Student: The target is a MerR family transcriptional regulator from Pseudomonadota: MRRPRSPLHVEAMLDDLWLDMDALCRAAGVDAGWVRMRTAEGLLPAPPLGARDEGRFDAALLRRVRRMALLERDFDAVPELAALVADMEAEIERLRRRLDALAGLGWDEPR

The starting nanobody, numbered sequentially, is: QVQLVESGGGLVQAGGSLRLSCAASGNLSSFRMMGWYRQTPGSQRELVATIVVFSDDNAGNTNYVDSVKGRFTISGDNAKNTVYLQMSSLKPEDTAVYYCNLLDFLDNTVDEYDYWGQGTQVTVSS

Structure prediction before any mutation:
Amino acid sequence: MRRPRSPLHVEAMLDDLWLDMDALCRAAGVDAGWVRMRTAEGLLPAPPLGARDEGRFDAALLRRVRRMALLERDFDAVPELAALVADMEAEIERLRRRLDALAGLGWDEPR
Amino acid sequence: QVQLVESGGGLVQAGGSLRLSCAASGNLSSFRMMGWYRQTPGSQRELVATIVVFSDDNAGNTNYVDSVKGRFTISGDNAKNTVYLQMSSLKPEDTAVYYCNLLDFLDNTVDEYDYWGQGTQVTVSS
């Protein structure tokens, strides 16, 4: 089933997104301690070039942080489980894209 | 359903200024990215400026395409659900249709959904 919107528009807009720590935390409903602890545990990538707690966070990190926070909040997942689910979902999506590329054509995708 | 209404376009001489406004209405999430894109005939829309918007304050991270840095400023007014693009030192190459855009980050999912305004013409004469 195809996605309801053109992914190209959204992905292009997200390439221009950047957030500082305060904005990231507000966007995901977490605090900086949450982010730092999960980074220290290897569940989030290390901060980009610059200070450990400061920097420029991109859309990929935002999506991961929001996904993990949602799983922890809505399913009471411990952080390691939330990260595992996020990883598995990302892998499933990657594999689906590879299958679509091999098949040539996906299909109809309504709303 | 979200609607975007643009205003403030028009004809201006090179070196002049214009202020575009984009008012958003409807069911908006607390976290959004808003911005302006522009398009000339025969070309794809290109980024002009974006601002990260939260419902509870006007502060937000901004981004600009290199060609407008120092001349254009994007800002928000959350009380009015409106963003502005202050365009100064306008050049003929800034002539385009300017589109307001909103990317809504839905509160209870990881999905994003985008909305576009109808566009407003900006014409800069030499």

Tutor: Every structure and outcome here is a computed prediction, not an experimental measurement.

Student: Is changing the binder's phenylalanine 54 to tyrosine and glutamate 112 to aspartate likely to make it stickier?

Tutor: No, likely less sticky. In CDR2, Tyr54 keeps target Ala23 and Arg26 but loses Ala27. In CDR3, Asp112 retains the salt bridge to target Arg63 and adds Arg5, while binder Leu103 loses target Val10. Weaker nonpolar packing may outweigh the extra charge pairing.

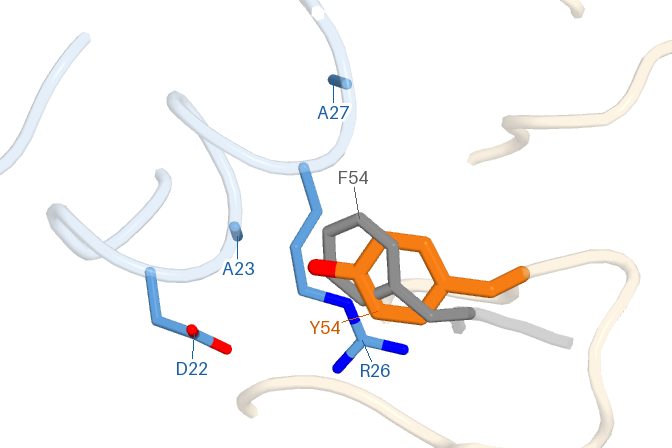
Phenylalanine 54 to tyrosine near target Ala23, Arg26 and Ala27, with the old side chain gray, the new orange and target residues blue. Each close-up shows one of several predicted models, with close polar atoms joined by dashes; the discussion ignores those that don't recur across predictions.

Student: True or false: with leucine 103 to isoleucine and glutamate 112 to phenylalanine, the binder holds less well.

Tutor: False; it is predicted to bind about as well. Ile103 keeps target Met13 and Leu14 but loses Val10. Phe112 trades the salt bridge for target Ser6, Val10 and Leu14, perhaps compensating. The starting design remains the current lead.

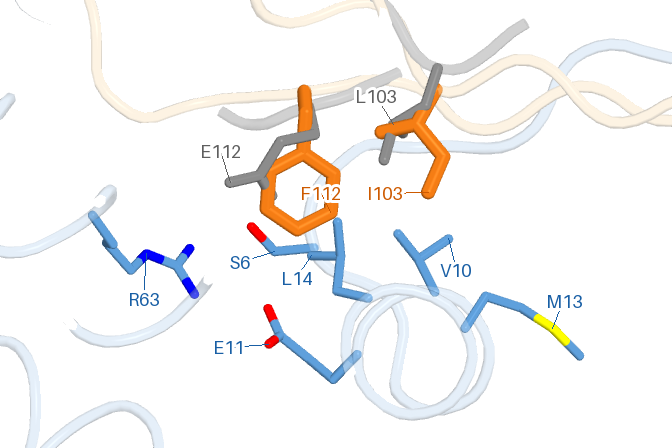
Leucine 103 to isoleucine and glutamate 112 to phenylalanine near target Val10, Leu14 and Arg63.

Student: Tell me if valine 110 to tyrosine compromises binding.

Tutor: No, predicted binding is intact. This CDR3 residue still meets target Arg67 and now reaches Arg3 and Glu89, but framework Tyr37 loses target Met13. With no net gain, the valine stays.

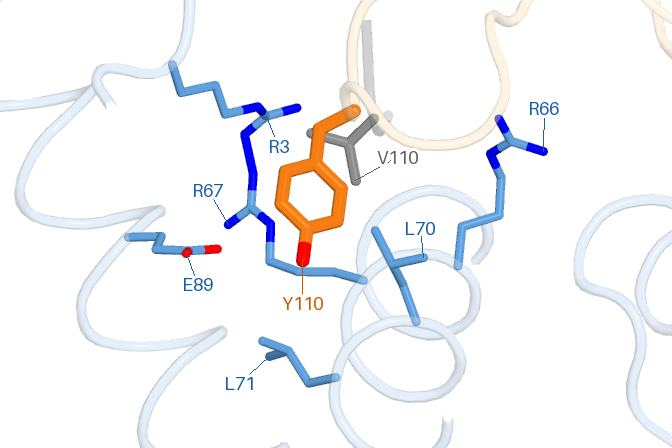
Valine 110 to tyrosine near target Arg3, Arg67 and Glu89.

Student: Is asparagine 108 to glycine with aspartate 114 to leucine an upgrade?

Tutor: Yes, a predicted upgrade, and this mutant becomes the current lead. In CDR3, position 108 only grazes target Leu70 and Arg73 either way. Leu114 keeps target Val10 and adds His9. Leucine plausibly suits that nonpolar valine better than a charge does, though neither change is tested alone.

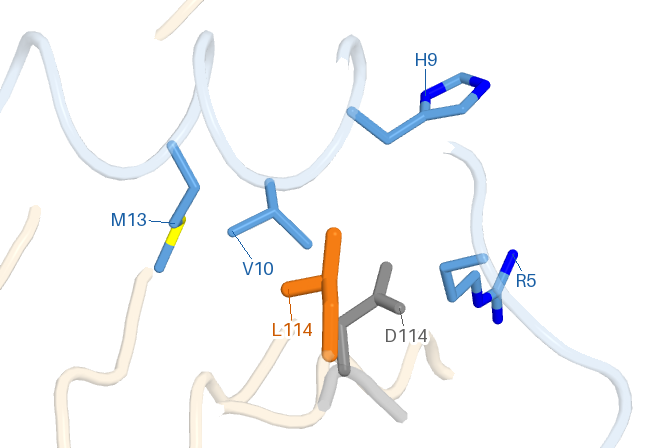
Aspartate 114 to leucine near target His9 and Val10.

Student: Are phenylalanine 105 to isoleucine and leucine 106 to phenylalanine likely to make it stickier?

Tutor: No, likely less sticky. Phe105, in CDR3, rests against target Leu14, Leu62 and Arg66, whereas the smaller isoleucine only skims that area. Position 106 also loses its backbone hydrogen bond to target Arg66. Either loss could matter.

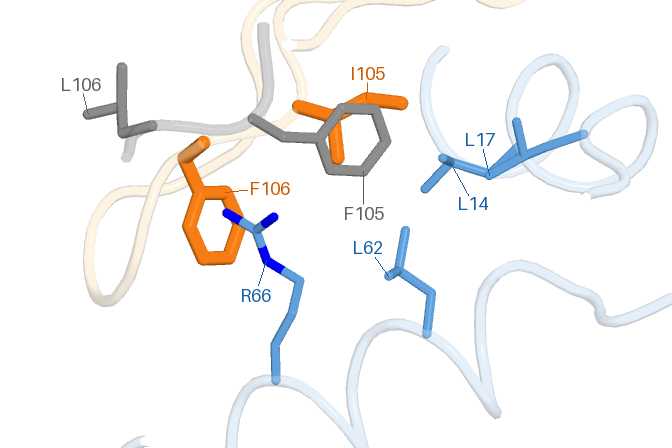
Phenylalanine 105 to isoleucine and leucine 106 to phenylalanine near target Leu14, Leu62 and Arg66.

Student: True or false: phenylalanine 105 to tryptophan with leucine 114 to isoleucine weakens binding.

Tutor: True, it is predicted to bind less well. Trp105 exchanges target Leu14 for Leu17, Ile114 exchanges target His9 for Met13, and binder Met33 loses Met13. Both replacements are hydrophobic, so shape may be the problem.

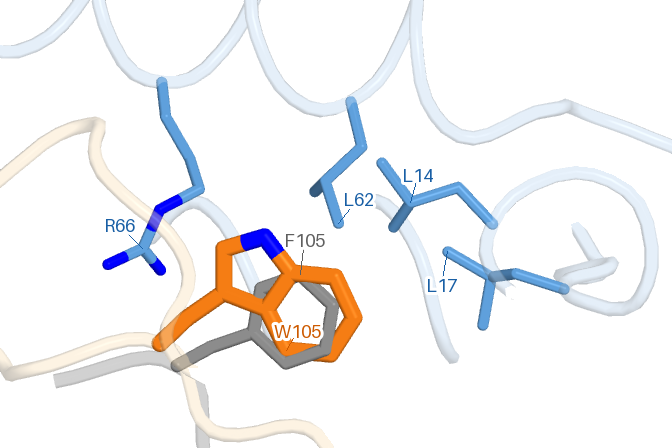
Phenylalanine 105 to tryptophan near target Leu14, Leu17, Leu62 and Arg66.

Student: Tell me if leucine 103 to tyrosine compromises binding.

Tutor: Yes, in the prediction. Tyr103 keeps target Val10 and Leu14 but loses Met13, and binder Leu114 loses target His9, despite a new backbone hydrogen bond from Gly108 to target Arg73. The ring probably fits this helix less neatly.

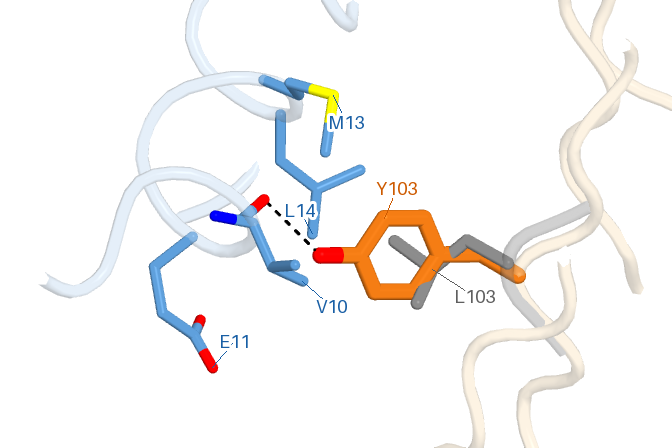
Leucine 103 to tyrosine near target Val10, Met13 and Leu14.

Student: Does leucine 106 to proline with tyrosine 115 to phenylalanine improve on the current lead?

Tutor: Yes, it's a modelled upgrade, and both changes carry forward. Position 106 keeps its backbone hydrogen bond to target Arg66, and 115 has no lasting target contact either way. The contacts don't explain the gain, though proline may stiffen CDR3.

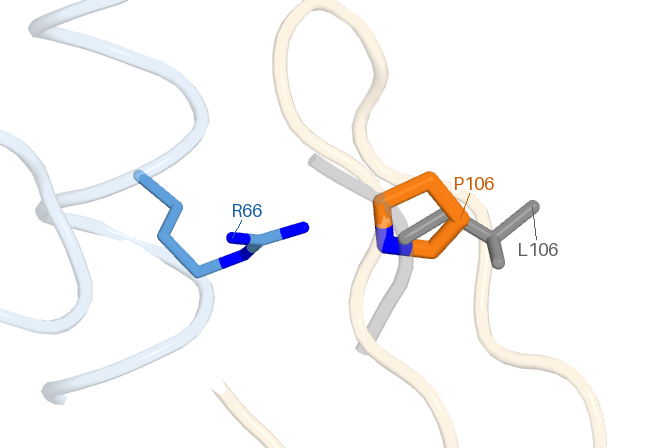
Leucine 106 to proline beside target Arg66.

Student: Is methionine 33 to valine likely to make it stickier?

Tutor: Yes, likely stickier, making this the current lead. The shorter CDR1 side chain gives up target Leu17 but keeps Met13, which framework Leu47 now also reaches. Less bulk may let that methionine settle against the binder.

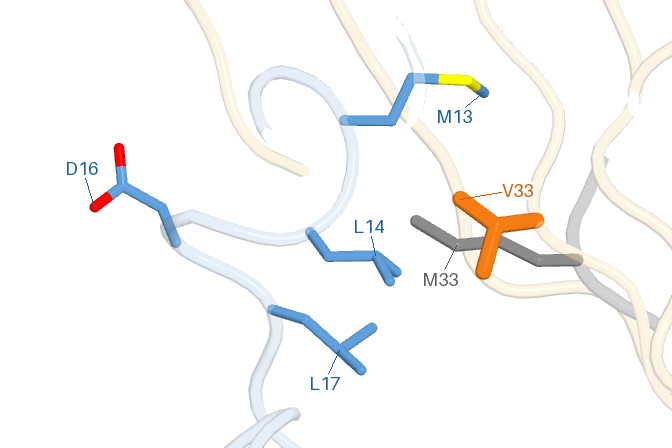
Methionine 33 to valine near target Met13 and Leu17.

Student: True or false: glycine 35 to valine with aspartate 111 to tryptophan loosens the hold.

Tutor: True, predicted binding is far weaker, and the binder shifts. Val35 presses on target Met13, which glycine only brushed, while binder Val33 and Leu47 lose it, suggesting crowding. In CDR3, Trp111 meets target Arg3 but forfeits the backbone hydrogen bond to Arg66.

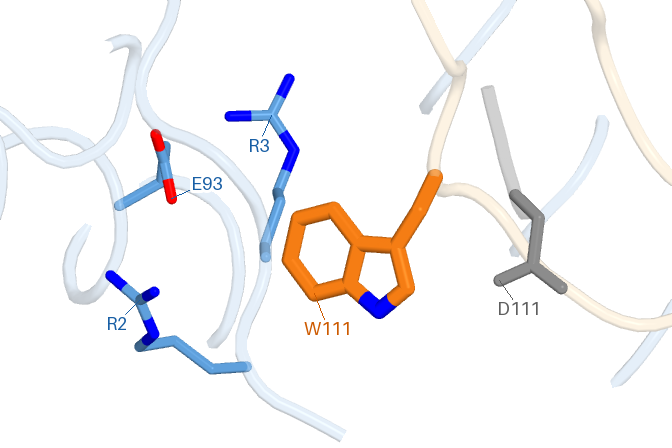
Aspartate 111 to tryptophan near target Arg2, Arg3 and Glu93.

Student: Tell me if phenylalanine 115 back to tyrosine compromises binding.

Tutor: No, modelled binding is intact, and the current lead stands. Neither ring holds a steady target contact. This suggests that Pro106 supplied the earlier gain.

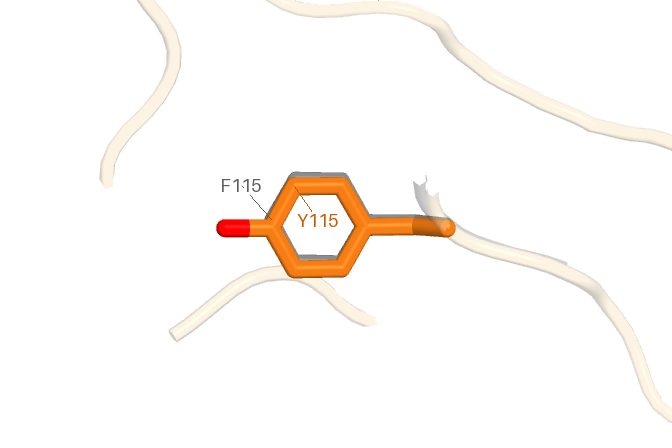
Phenylalanine 115 to tyrosine, with no target residue close enough to draw.

Student: Is phenylalanine 31 to asparagine with proline 106 to leucine an upgrade?

Tutor: No, it's a large predicted downgrade, with a shifted pose. CDR1's Phe31 covers target Ala27 and Leu62, while the small, polar asparagine finds no steady partner. Leu106 keeps the bond to target Arg66 and appears in earlier leads, so the lost ring is the likelier cause.

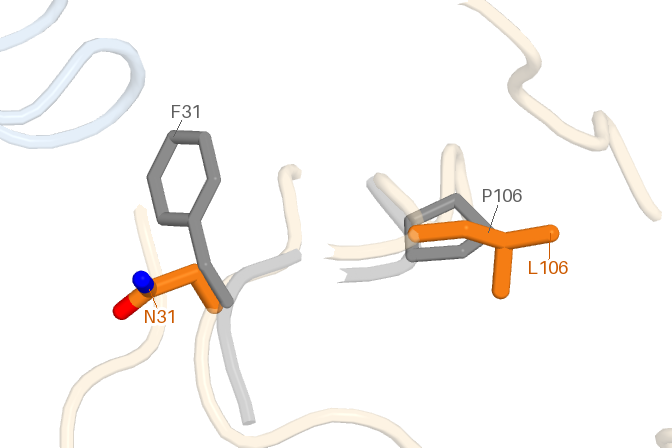
Phenylalanine 31 to asparagine and proline 106 to leucine, with the old binder laid onto the new pose and no target residue close enough to draw.

Student: Are aspartate 56 to threonine and proline 106 to valine likely to make it stickier?

Tutor: No, likely unchanged, so neither is kept. Neutral Thr56 loses CDR2's salt bridge to target Arg26, perhaps tolerably because binder Asp57 also pairs with it. Val106 preserves the backbone bond to target Arg66, so proline seems not to be essential.

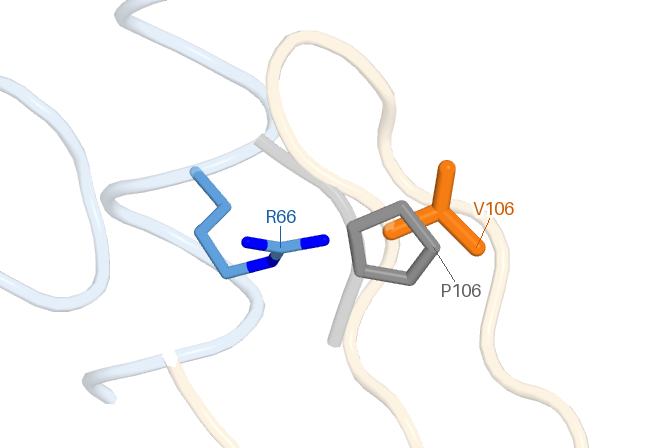
Proline 106 to valine beside target Arg66.

Student: True or false: with asparagine 101 to arginine, it binds less well.

Tutor: True, as predicted. This CDR3 position still touches target Met13, but Leu103 loses target Val10, Phe105 loses target Leu14, and Asp111 loses its bond to target Arg66. The long, charged side chain may unsettle the loop.

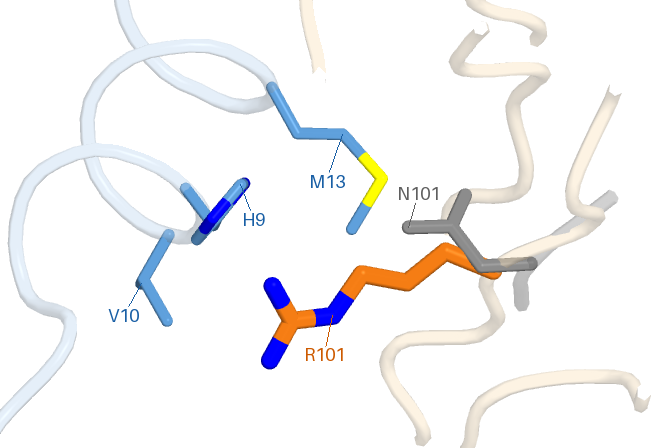
Asparagine 101 to arginine near target His9, Val10 and Met13.

Student: Tell me if valine 53 to isoleucine with leucine 114 to asparagine compromises binding.

Tutor: Yes, predicted binding suffers badly. Position 53, in CDR2, has no steady target contact either way. Asn114 leaves target Val10 for Met13, and binder Tyr37 loses target His9, including its hydrogen bond. Polarity at 114 is the likelier culprit.

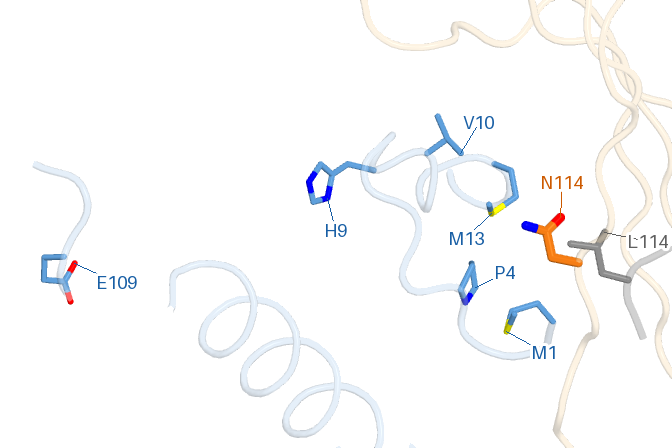
Leucine 114 to asparagine near target His9, Val10 and Met13.

Student: Is threonine 50 to tyrosine with leucine 114 to arginine an upgrade?

Tutor: No, it's a modelled downgrade, and the binder moves. CDR2's Tyr50 leaves target Met13 for Leu14 and Leu17, and hydrogen-bonds to the target backbone at Asp16 and Trp18. Arg114 merely grazes target Val10, and binder Tyr37 loses target His9. The new bonds apparently cannot offset these losses.

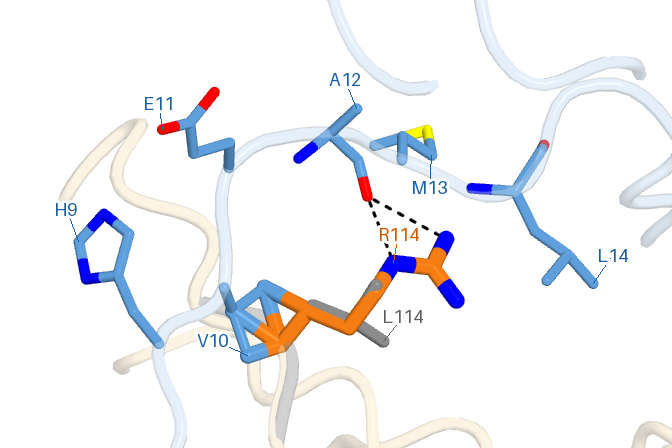
Leucine 114 to arginine near target Val10 and Met13, with the old binder laid onto the new pose.

Student: Are phenylalanine 31 to tyrosine and asparagine 101 to tyrosine likely to make it stickier?

Tutor: No, likely far less sticky. Tyr31 keeps target Ala27 and Leu62 and adds Leu19, while Tyr101 still meets target Met13. Yet the pose shifts, taking binder Val33 off Met13 and Tyr37 off target His9. Bulk at 101 may be responsible, but it isn't isolated.

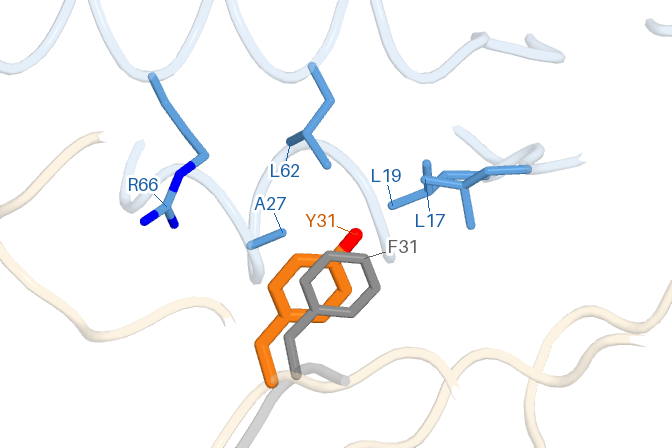
Phenylalanine 31 to tyrosine near target Leu19, Ala27 and Leu62.

Student: True or false: phenylalanine 105 to tyrosine weakens binding.

Tutor: True, predicted binding is far weaker. The ring keeps target Arg66 but swaps Leu14 for Leu62, while binder Tyr37 loses target His9 and Leu47 loses target Met13. The added hydroxyl probably fits poorly among these leucines.

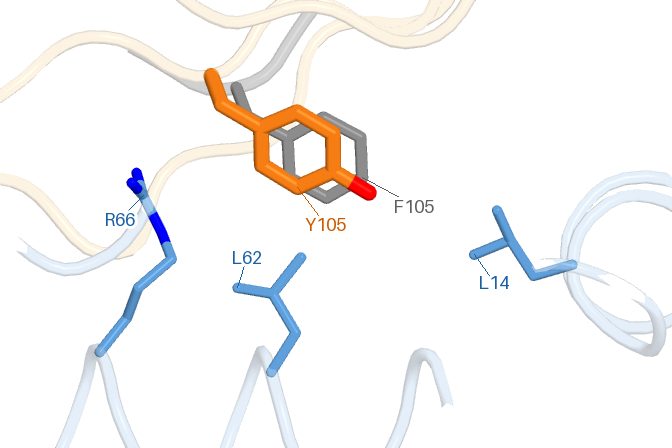
Phenylalanine 105 to tyrosine near target Leu14, Leu62 and Arg66.

Student: Which design is best overall?

Tutor: The mutant carrying Val33, Pro106, Gly108, Leu114 and Phe115 is predicted to bind far better than the start, with a confidently modelled interface: QVQLVESGGGLVQAGGSLRLSCAASGNLSSFRVMGWYRQTPGSQRELVATIVVFSDDNAGNTNYVDSVKGRFTISGDNAKNTVYLQMSSLKPEDTAVYYCNLLDFPDGTVDEYLFWGQGTQVTVSS

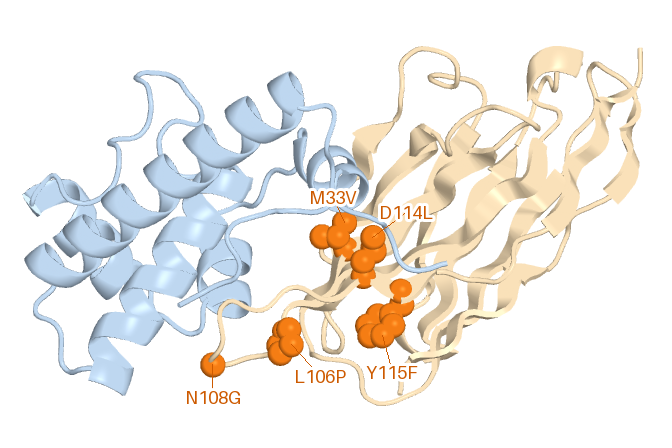
The final complex, with the target pale blue, the binder pale orange and changed side chains as orange spheres.

Student: What does this target want from a binder?

Tutor: The predictions favor close, mostly nonpolar packing along its helix from His9 to Leu14. On the binder, that means compact Val33, Gly35, Thr50 and Asn101 around target Met13, aliphatic Leu103 and Leu114 against target Val10, and framework Tyr37 at target His9. They favor plain phenylalanine at 105 against target Leu14, and at 31 and 54 near target Ala27.

CDR3's backbone should keep its hydrogen bonds to target Arg66, with proline or perhaps valine at 106. The salt bridges from binder Asp56 and Glu112 look more negotiable. The predictions argue against crowding target Met13, making position 114 polar, or adding a hydroxyl at 105.